# Mutating a nanobody against a carboxypeptidase regulatory-like domain-containing protein

The target is a carboxypeptidase regulatory-like domain-containing protein from Planctomycetes bacterium Pan216.

Target sequence: MKGLARRRVVGLLLLGLALPACGELMQPSTYPVSGTVTYNGDPLREGVITFHPDNGRAAYGRIKNGHIVDVTTFREGDGALPGHHRVVIEASTEDPNDPFNSFSMLPIEYASPGTSGLEAELTSARGNTLSFELTDREQ

Starting nanobody: EVQLVESGGGLVQAGESLRLSCAASGSIATATAAGWYRQPPGKQREGVAAIMFLNRLVYAESVKGRFAISKANAKNTVYLQMNSLRPEDTAVYYCKVNLGRTEYWGQGTQVTVSS

A model of the two together, with the target as the first chain:
Amino acid sequence: MKGLARRRVVGLLLLGLALPACGELMQPSTYPVSGTVTYNGDPLREGVITFHPDNGRAAYGRIKNGHIVDVTTFREGDGALPGHHRVVIEASTEDPNDPFNSFSMLPIEYASPGTSGLEAELTSARGNTLSFELTDREQ
Amino acid sequence: EVQLVESGGGLVQAGESLRLSCAASGSIATATAAGWYRQPPGKQREGVAAIMFLNRLVYAESVKGRFAISKANAKNTVYLQMNSLRPEDTAVYYCKVNLGRTEYWGQGTQVTVSS
């Protein structure tokens, strides 16, 4: 009787260990990010902002009326990992004469982490408030 | 300086399928629009399908449910799967890609659908 109980306990432990994902126990903390974005001095009306950390998962946010909102890494609105980030900002406008077309509102360099020249240092403090002032870069 | 080369056009019977390909000479990953236009005989060029910013798909009403656009960034290629082709789909099909503020056009490929 003791041998059967030990074998059942070992079997249950193996099944129990297979269910919880280690990812939940190892999920790193994220911190809120806010701020502003302008283009040639005017608030960027709509766009997408991406935060590429040196290590770990990127965060994605939206730009609405010049404000960075909804920055998300794992769960909606949870912010970004701390540390150094290369930043990408993209904005597009639909062609009023062609519903199958849209133009970039920004120089193409802002669309890649290698060319944007945009960076952020994010911390565990509550006040990760950023300011990005975009310009025409190749005039 | 991106060049676009279309392929996959030809002569087919009504009801058949064709797959058009548009190979770009450079990266199209950051395109704000990548799509297909067509010019039927004696008519103005019209939009057919596009992959817009944030991968939003747009289709002409006349092709919805029959045509499917896709993009393979790793291959710098835009595709148009054209199913259930009709004689009115006969046109020169053009690929277009917008990168930044610049439009790039292919040379066009003829699609002819006979009844």
């Amino acid at each position: 009787m003791k041998g059967l109980a030990r074998r059942r306990v070992v079997g249950l432990l193996l099944l129990g260990l297979a269910l919880p994902a280690c990812g939940e126990l190892m999920q790193p903390s994220t911190y809120p990010v806010s701020g502003t974005v302008t283009y040639n001095g005017d608030p960027l009306r709509e766009g997408v902002i991406t935060f590429h950390p040196d290590n770990g998962r990127a965060a994605y946010g939206r730009i609405k009326n010049g404000h960075i909102v909804d920055v998300t890494t794992f769960r909606e609105g949870d912010g970004a990992l701390p540390g150094h980030h290369r930043v990408v900002i993209e904005a597009s406008t639909e062609d009023p004469n062609d519903p199958f077309n849209s133009f970039s509102m920004l120089p193409i360099e802002y669309a890649s982490p290698g060319t944007s020249g945009l960076e952020a240092e994010l911390t565990s403090a509550r006040g990760n408030t950023l300011s990005f002032e975009l310009t025409d870069r190749e005039q | 300086e991106v060049q676009l080369v279309e392929s996959g056009g030809g002569l087919v019977q009504a009801g058949e399928s064709l797959r058009l390909s548009c190979a770009a000479s450079g990266s199209i990953a950051t395109a704000t629009a990548a799509g297909w236009y067509r010019q039927p005989p004696g008519k103005q060029r019209e939009g057919v399908a596009a992959i817009m910013f944030l991968n939003r798909l747009v289709y002409a009403e006349s092709v919805k449910g029959r045509f499917a656009i896709s993009k393979a960034n790793a291959k710098n290629t835009v595709y148009l799967q054209m199913n259930s082709l009709r004689p009115e789909d006969t046109a020169v099909y053009y690929c277009k890609v917008n990168l930044g503020r610049t439009e790039y056009w292919g040379q066009g490929t003829q699609v002819t659908v006979s009844s």

The site includes strand residues V48 and E90 to S92, a loop carrying D98 to N101, the strand from S102 to S104, and helical I108 and A111. Numbering runs sequentially along each chain, without an antibody scheme.

Every complex here is a computer model, and every binding outcome is a prediction drawn from those models. Each step mutates the parent, the best nanobody so far.

## Step 1: A33L, V58P and Y59E

Binder A33 in CDR1 rests on target N101, while in CDR2, V58 packs on target F100 and Y59 grazes it. What do leucine, proline and glutamate do here?

Together they are expected to hurt badly. All three keep those contacts, but binder A50 loses target F100, and binder T32 loses a hydrogen bond to target S102. No single mutation can be blamed.

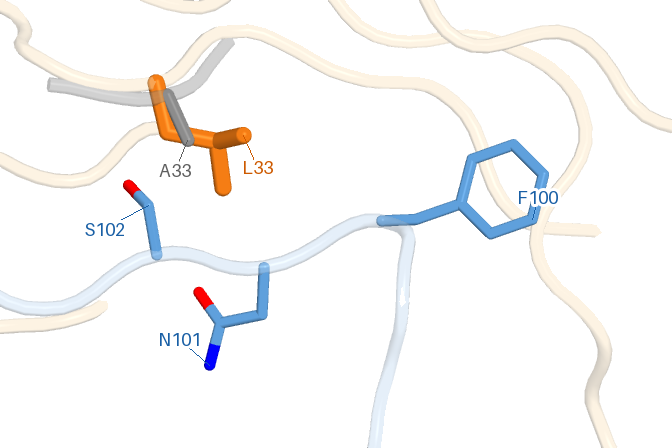
A33L near target F100, N101 and S102, with the old binder laid onto the new pose; the old side chain is gray, the new one orange and target residues blue. Dashes in these pictures mark polar contacts in a single prediction; the discussion ignores those that don't recur across predictions.

## Step 2: F53I

The CDR2 ring of F53 lies across target V48, E90 and S92. How does isoleucine compare?

It scores below the parent. I53 reaches only target S92, suggesting that a shorter, branched side chain cannot cover this patch.

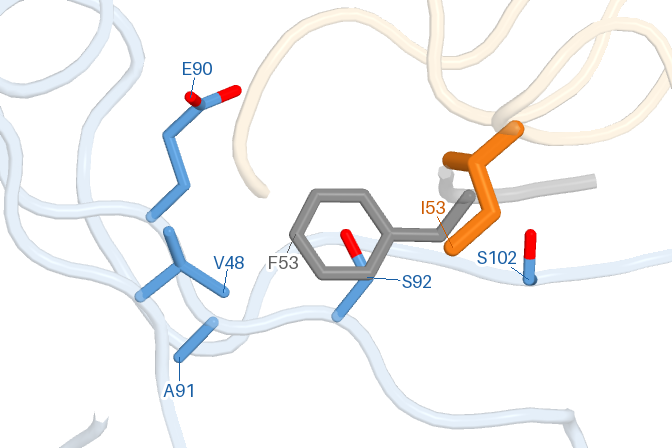
F53I with target V48, E90, A91, S92 and S102.

## Step 3: A33E

The methyl group of binder A33 meets target N101. What happens with glutamate?

The variant falls far below the parent. It yields no reliable model of the complex, perhaps because a long, charged side chain has too little room here.

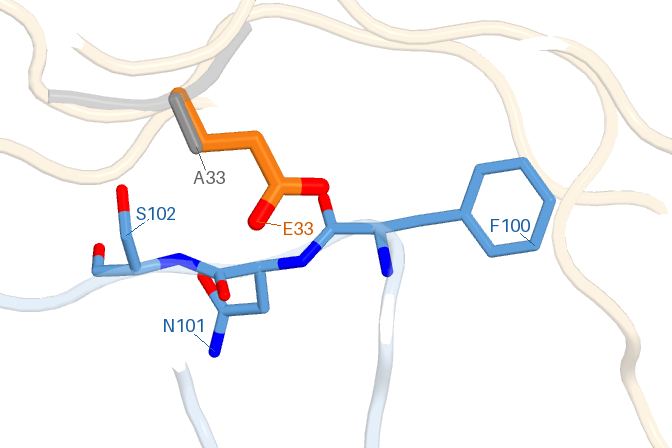
A33E laid onto the parent's pose, near target F100, N101 and S102.

## Step 4: V58A, Y59E and L99H

Binder V58 and Y59 sit by target F100, and L99 in CDR3 brushes target I108. How do alanine, glutamate and histidine fare?

The combination is expected to hurt. H99 packs on target I108 and A58 still meets target F100, but the backbone hydrogen bond between binder G100 and target S104 disappears. The separate effects are unknown.

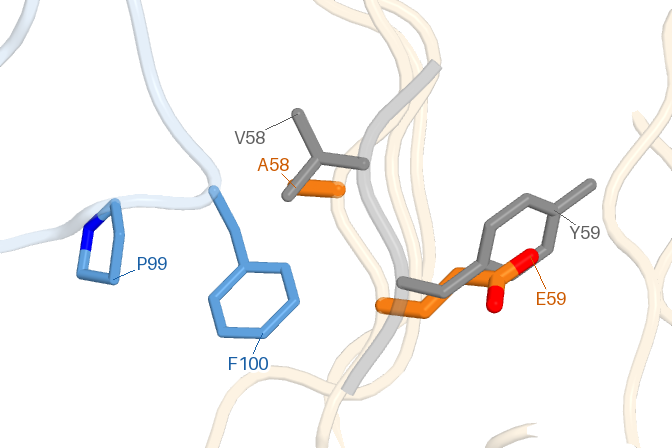
V58A and Y59E with target P99 and F100.

## Step 5: N98G

In CDR3, N98 hydrogen-bonds to target N101 and the backbone of target S102. What follows from removing its side chain?

The design scores below the parent. Glycine makes no lasting target contact, so the lost bonds are the likely cost.

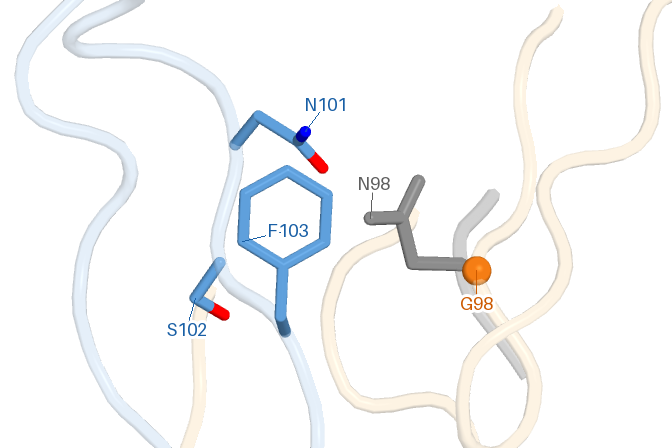
N98G with target N101, S102 and F103.

## Step 6: T30G

T30 in CDR1 only skims target I108 and A111. Does glycine change anything?

The prediction is about level, and the parent stays. G30 still grazes target I108, and the threonine apparently contributes little.

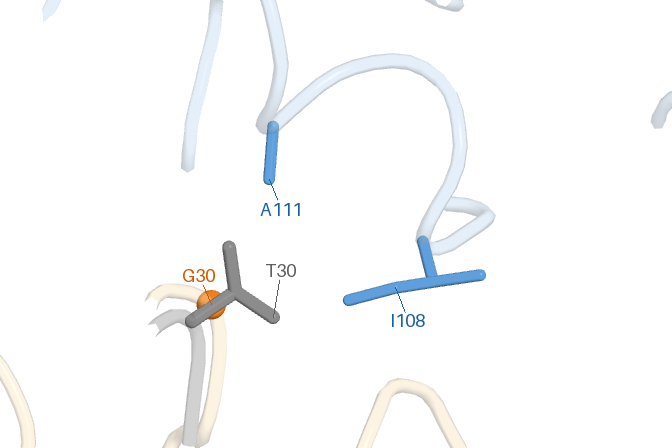
T30G with target I108 and A111.

## Step 7: N98W

Binder N98 links target N101 and S102 through its small amide. What about tryptophan?

This is expected to hurt severely. No dependable pose emerges; the large ring probably cannot fit or reproduce the amide's bonds.

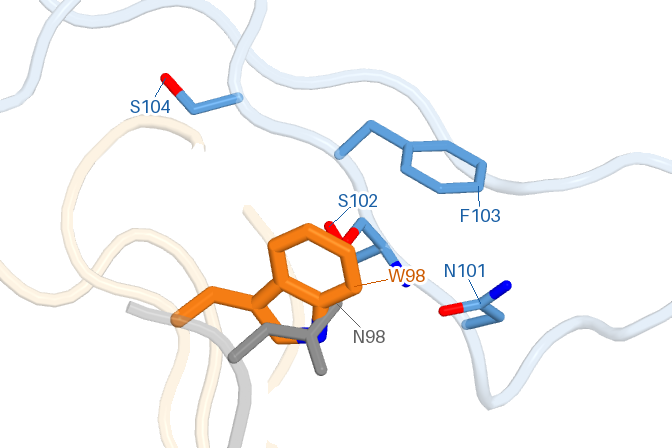
N98W with target N101, S102, F103 and S104.

## Step 8: N98D

Aspartate has nearly the shape of binder N98, the partner of target N101 and S102. How does it compare?

It scores far below the parent. The pose shifts, D98 holds no stable contact, and binder T32 loses both bonds to target S102. Aspartate cannot donate side-chain hydrogen bonds, and its charge may clash with this acidic target loop.

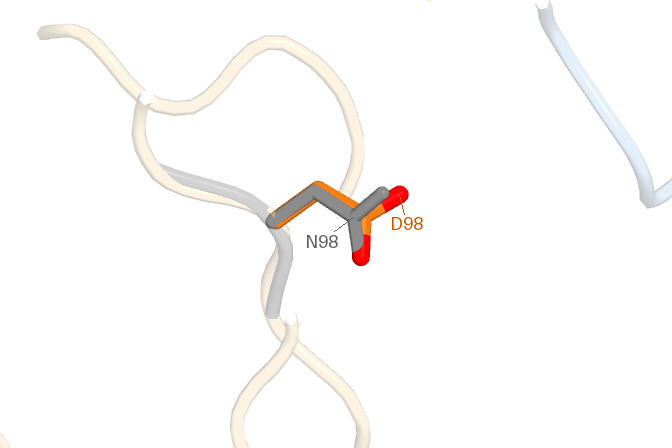
N98D, with the old binder laid onto the new pose and no target residue close enough to draw.

## Step 9: I28L

I28 in CDR1 has no consistent target contact. What does leucine do?

The variant ties with the parent and is not kept. L28 also stays clear of the target, which likely explains the tie.

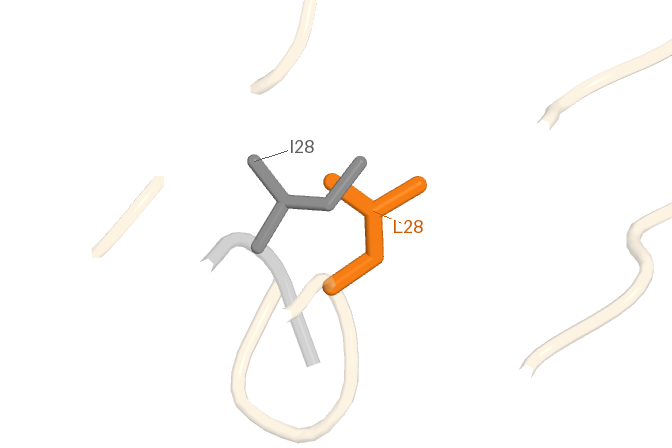
I28L, with no target residue close enough to draw.

## Step 10: V58F

Binder V58 leans on target F100. How does a second aromatic ring fare there?

It is expected to hurt. F58 touches both target P99 and F100, so contacts alone do not explain the drop.

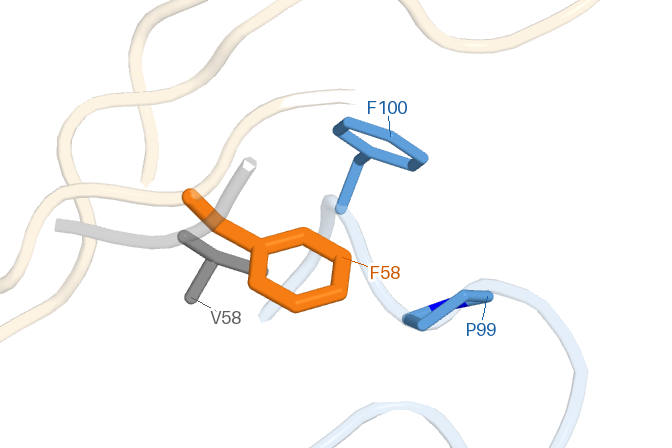
V58F with target P99 and F100.

## Step 11: T32R

T32 in CDR1 bonds to target S102 through both backbone and side chain, and packs on target F103 and S104. What does arginine bring?

The design lands below the parent. R32 gives up the side-chain bond to target S102 but gains a salt bridge with target E90 and a hydrogen bond to target S92. Confining such a long, flexible side chain may cost more than these return.

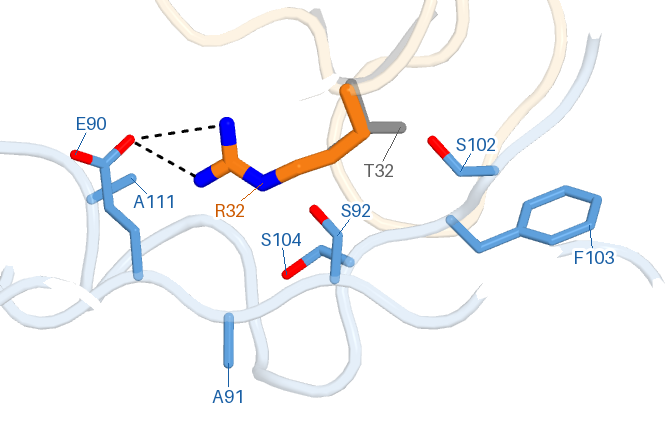
T32R with target E90 to S92, S102 to S104 and A111.

## Step 12: A33L, F53Y and G100A

Binder A33 meets target N101, binder F53 covers target V48, E90 and S92, and G100 in CDR3 pairs backbones with target S104. What if all three grow?

A large loss is predicted. L33 stays on target N101, and A100 keeps its bond and adds target I108, but Y53 retains only target S92. As in step 1, which also included A33L, binder T32 loses a bond to target S102. Crowding at position 33 is plausible but unproven.

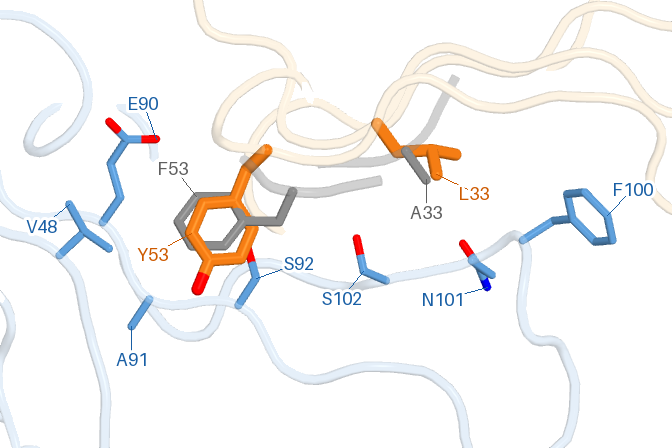
F53Y and A33L with target V48, E90 to S92 and F100 to S102.

## Step 13: T30N, K96G and G100L

Binder T30 skims the target helix, K96 in CDR3 hydrogen-bonds to target N101, and binder G100 bonds to target S104. How do asparagine, glycine and leucine fare?

They score far below the parent. The complex cannot be modeled with confidence, leaving the cause unclear.

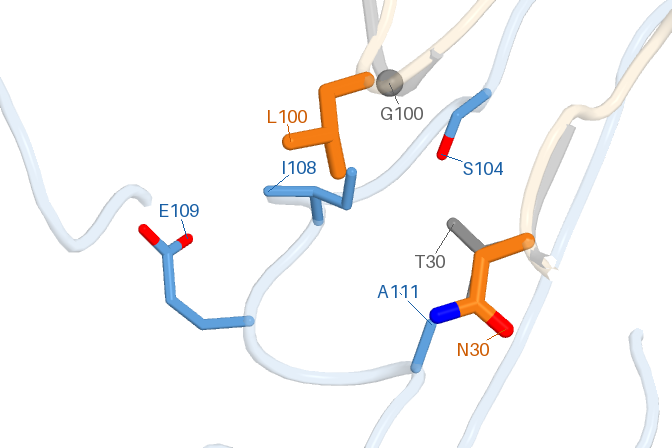
G100L and T30N laid onto the parent's pose, near target S104, I108, E109 and A111.

## Step 14: R101F

R101 in CDR3 hydrogen-bonds to the backbone of target M105. What happens with phenylalanine?

It is expected to help, and this variant becomes the parent. F101 spreads over target S104, M105, L106 and P107, and binder L99 settles on target I108. This largely nonpolar surface seems to reward a ring enough to offset the lost arginine bond and the lost bond from binder G100 to target S104.

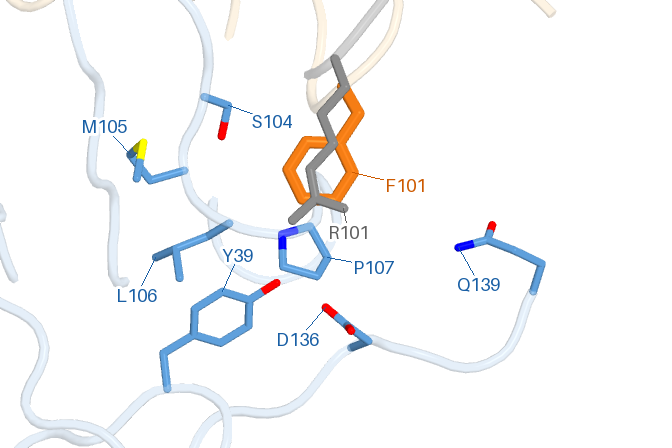
R101F with target Y39, S104 to P107, D136 and Q139.

## Step 15: G100I

With R101F in place, binder G100 lightly touches target S104, L106 and I108. What does isoleucine do?

It scores far below the parent. I100 packs on target I108, but binder L99 loses that contact and binder F101 leaves target S104 and M105. The added bulk probably displaces its neighbors.

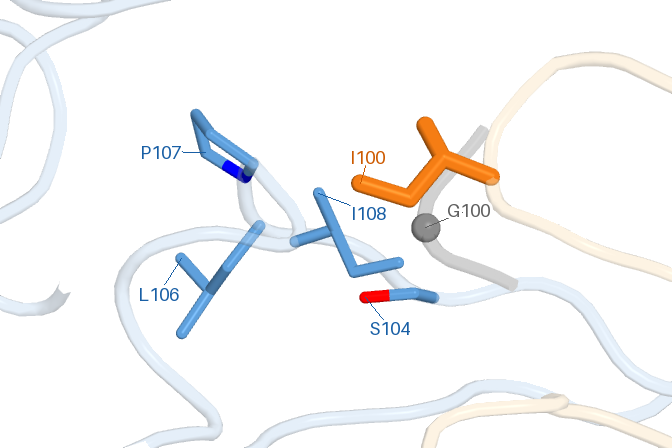
G100I with target S104, L106, P107 and I108.

## Step 16: T32H, Y59D and L99N

Binder T32 bonds to target S102 and packs on target S104, binder Y59 grazes target F100, and binder L99 rests on target I108. How do histidine, aspartate and asparagine fare?

The trio scores above the parent, and all three are carried forward. H32 trades the threonine's bonds for one to target S92 and packs on target S92 and S102 to S104. D59 remains peripheral, N99 lets go, and binder L54 moves from target V48 to E46 and R62. Histidine's ring may bridge the two strands well, but its effect is not isolated.

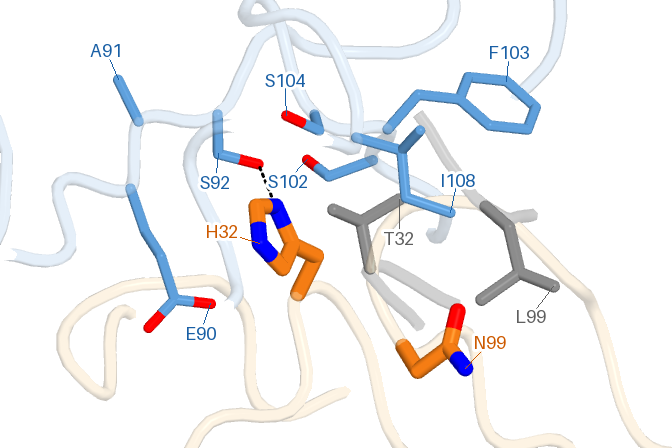
T32H and L99N with target E90 to S92, S102 to S104 and I108.

## Step 17: K96L

Binder K96 hydrogen-bonds to target N101. How does leucine compare?

No clear change is expected, so the parent keeps its lysine. L96 packs on target N101, suggesting that nonpolar contact can stand in for this bond.

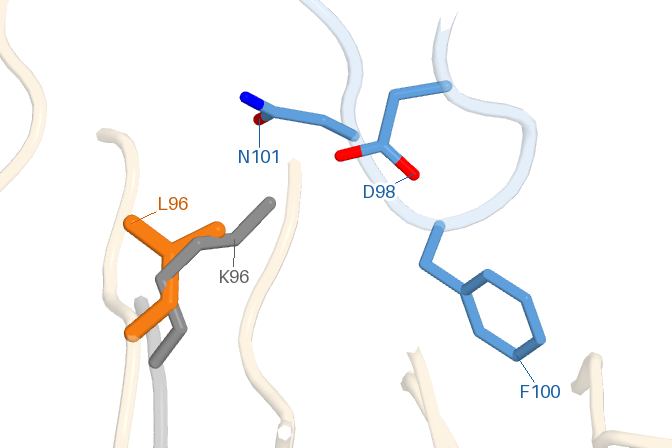
K96L with target D98, F100 and N101.

## The best design and what the target favors

The best design carries T32H, Y59D, L99N and R101F. It scores far above the starting nanobody, with a confidently modeled interface.

Its sequence: EVQLVESGGGLVQAGESLRLSCAASGSIATAHAAGWYRQPPGKQREGVAAIMFLNRLVDAESVKGRFAISKANAKNTVYLQMNSLRPEDTAVYYCKVNNGFTEYWGQGTQVTVSS

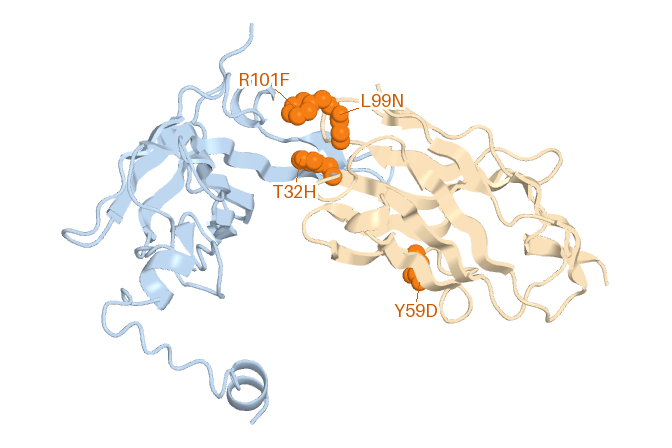
The whole final complex, with the target pale blue, the binder pale orange and side chains that differ from the start as orange spheres.

The predictions favor a close fit around target F100 and N101. Binder Y37, A50, M52 and V58 surround target F100, with valine preferred over phenylalanine at 58. Beside target N101, they favor a small alanine at binder 33 and a neutral asparagine at binder 98, where every replacement tried is expected to hurt. Binder 96 accepts lysine or leucine. Binder Y37 also bonds to target D98, and binder R56 pairs with target E94, though neither was varied.

Flat rings appear to suit the neighboring surfaces. The models favor binder F53 across target V48 and E90 to S92, and binder F101, which ends up on target S104, P107, I108 and A111. Binder H32, within its trio, fits between target S92 and S102 to S104. Glycine is favored at binder 100, whose backbone bonds to target S104 in the best design, while binder 28 and 30 tolerate the single changes tried.

The predictions argue against acidic or bulky side chains at binder 33 and 98, bulk at 100, isoleucine at 53 and arginine at 32, even where a replacement adds contacts.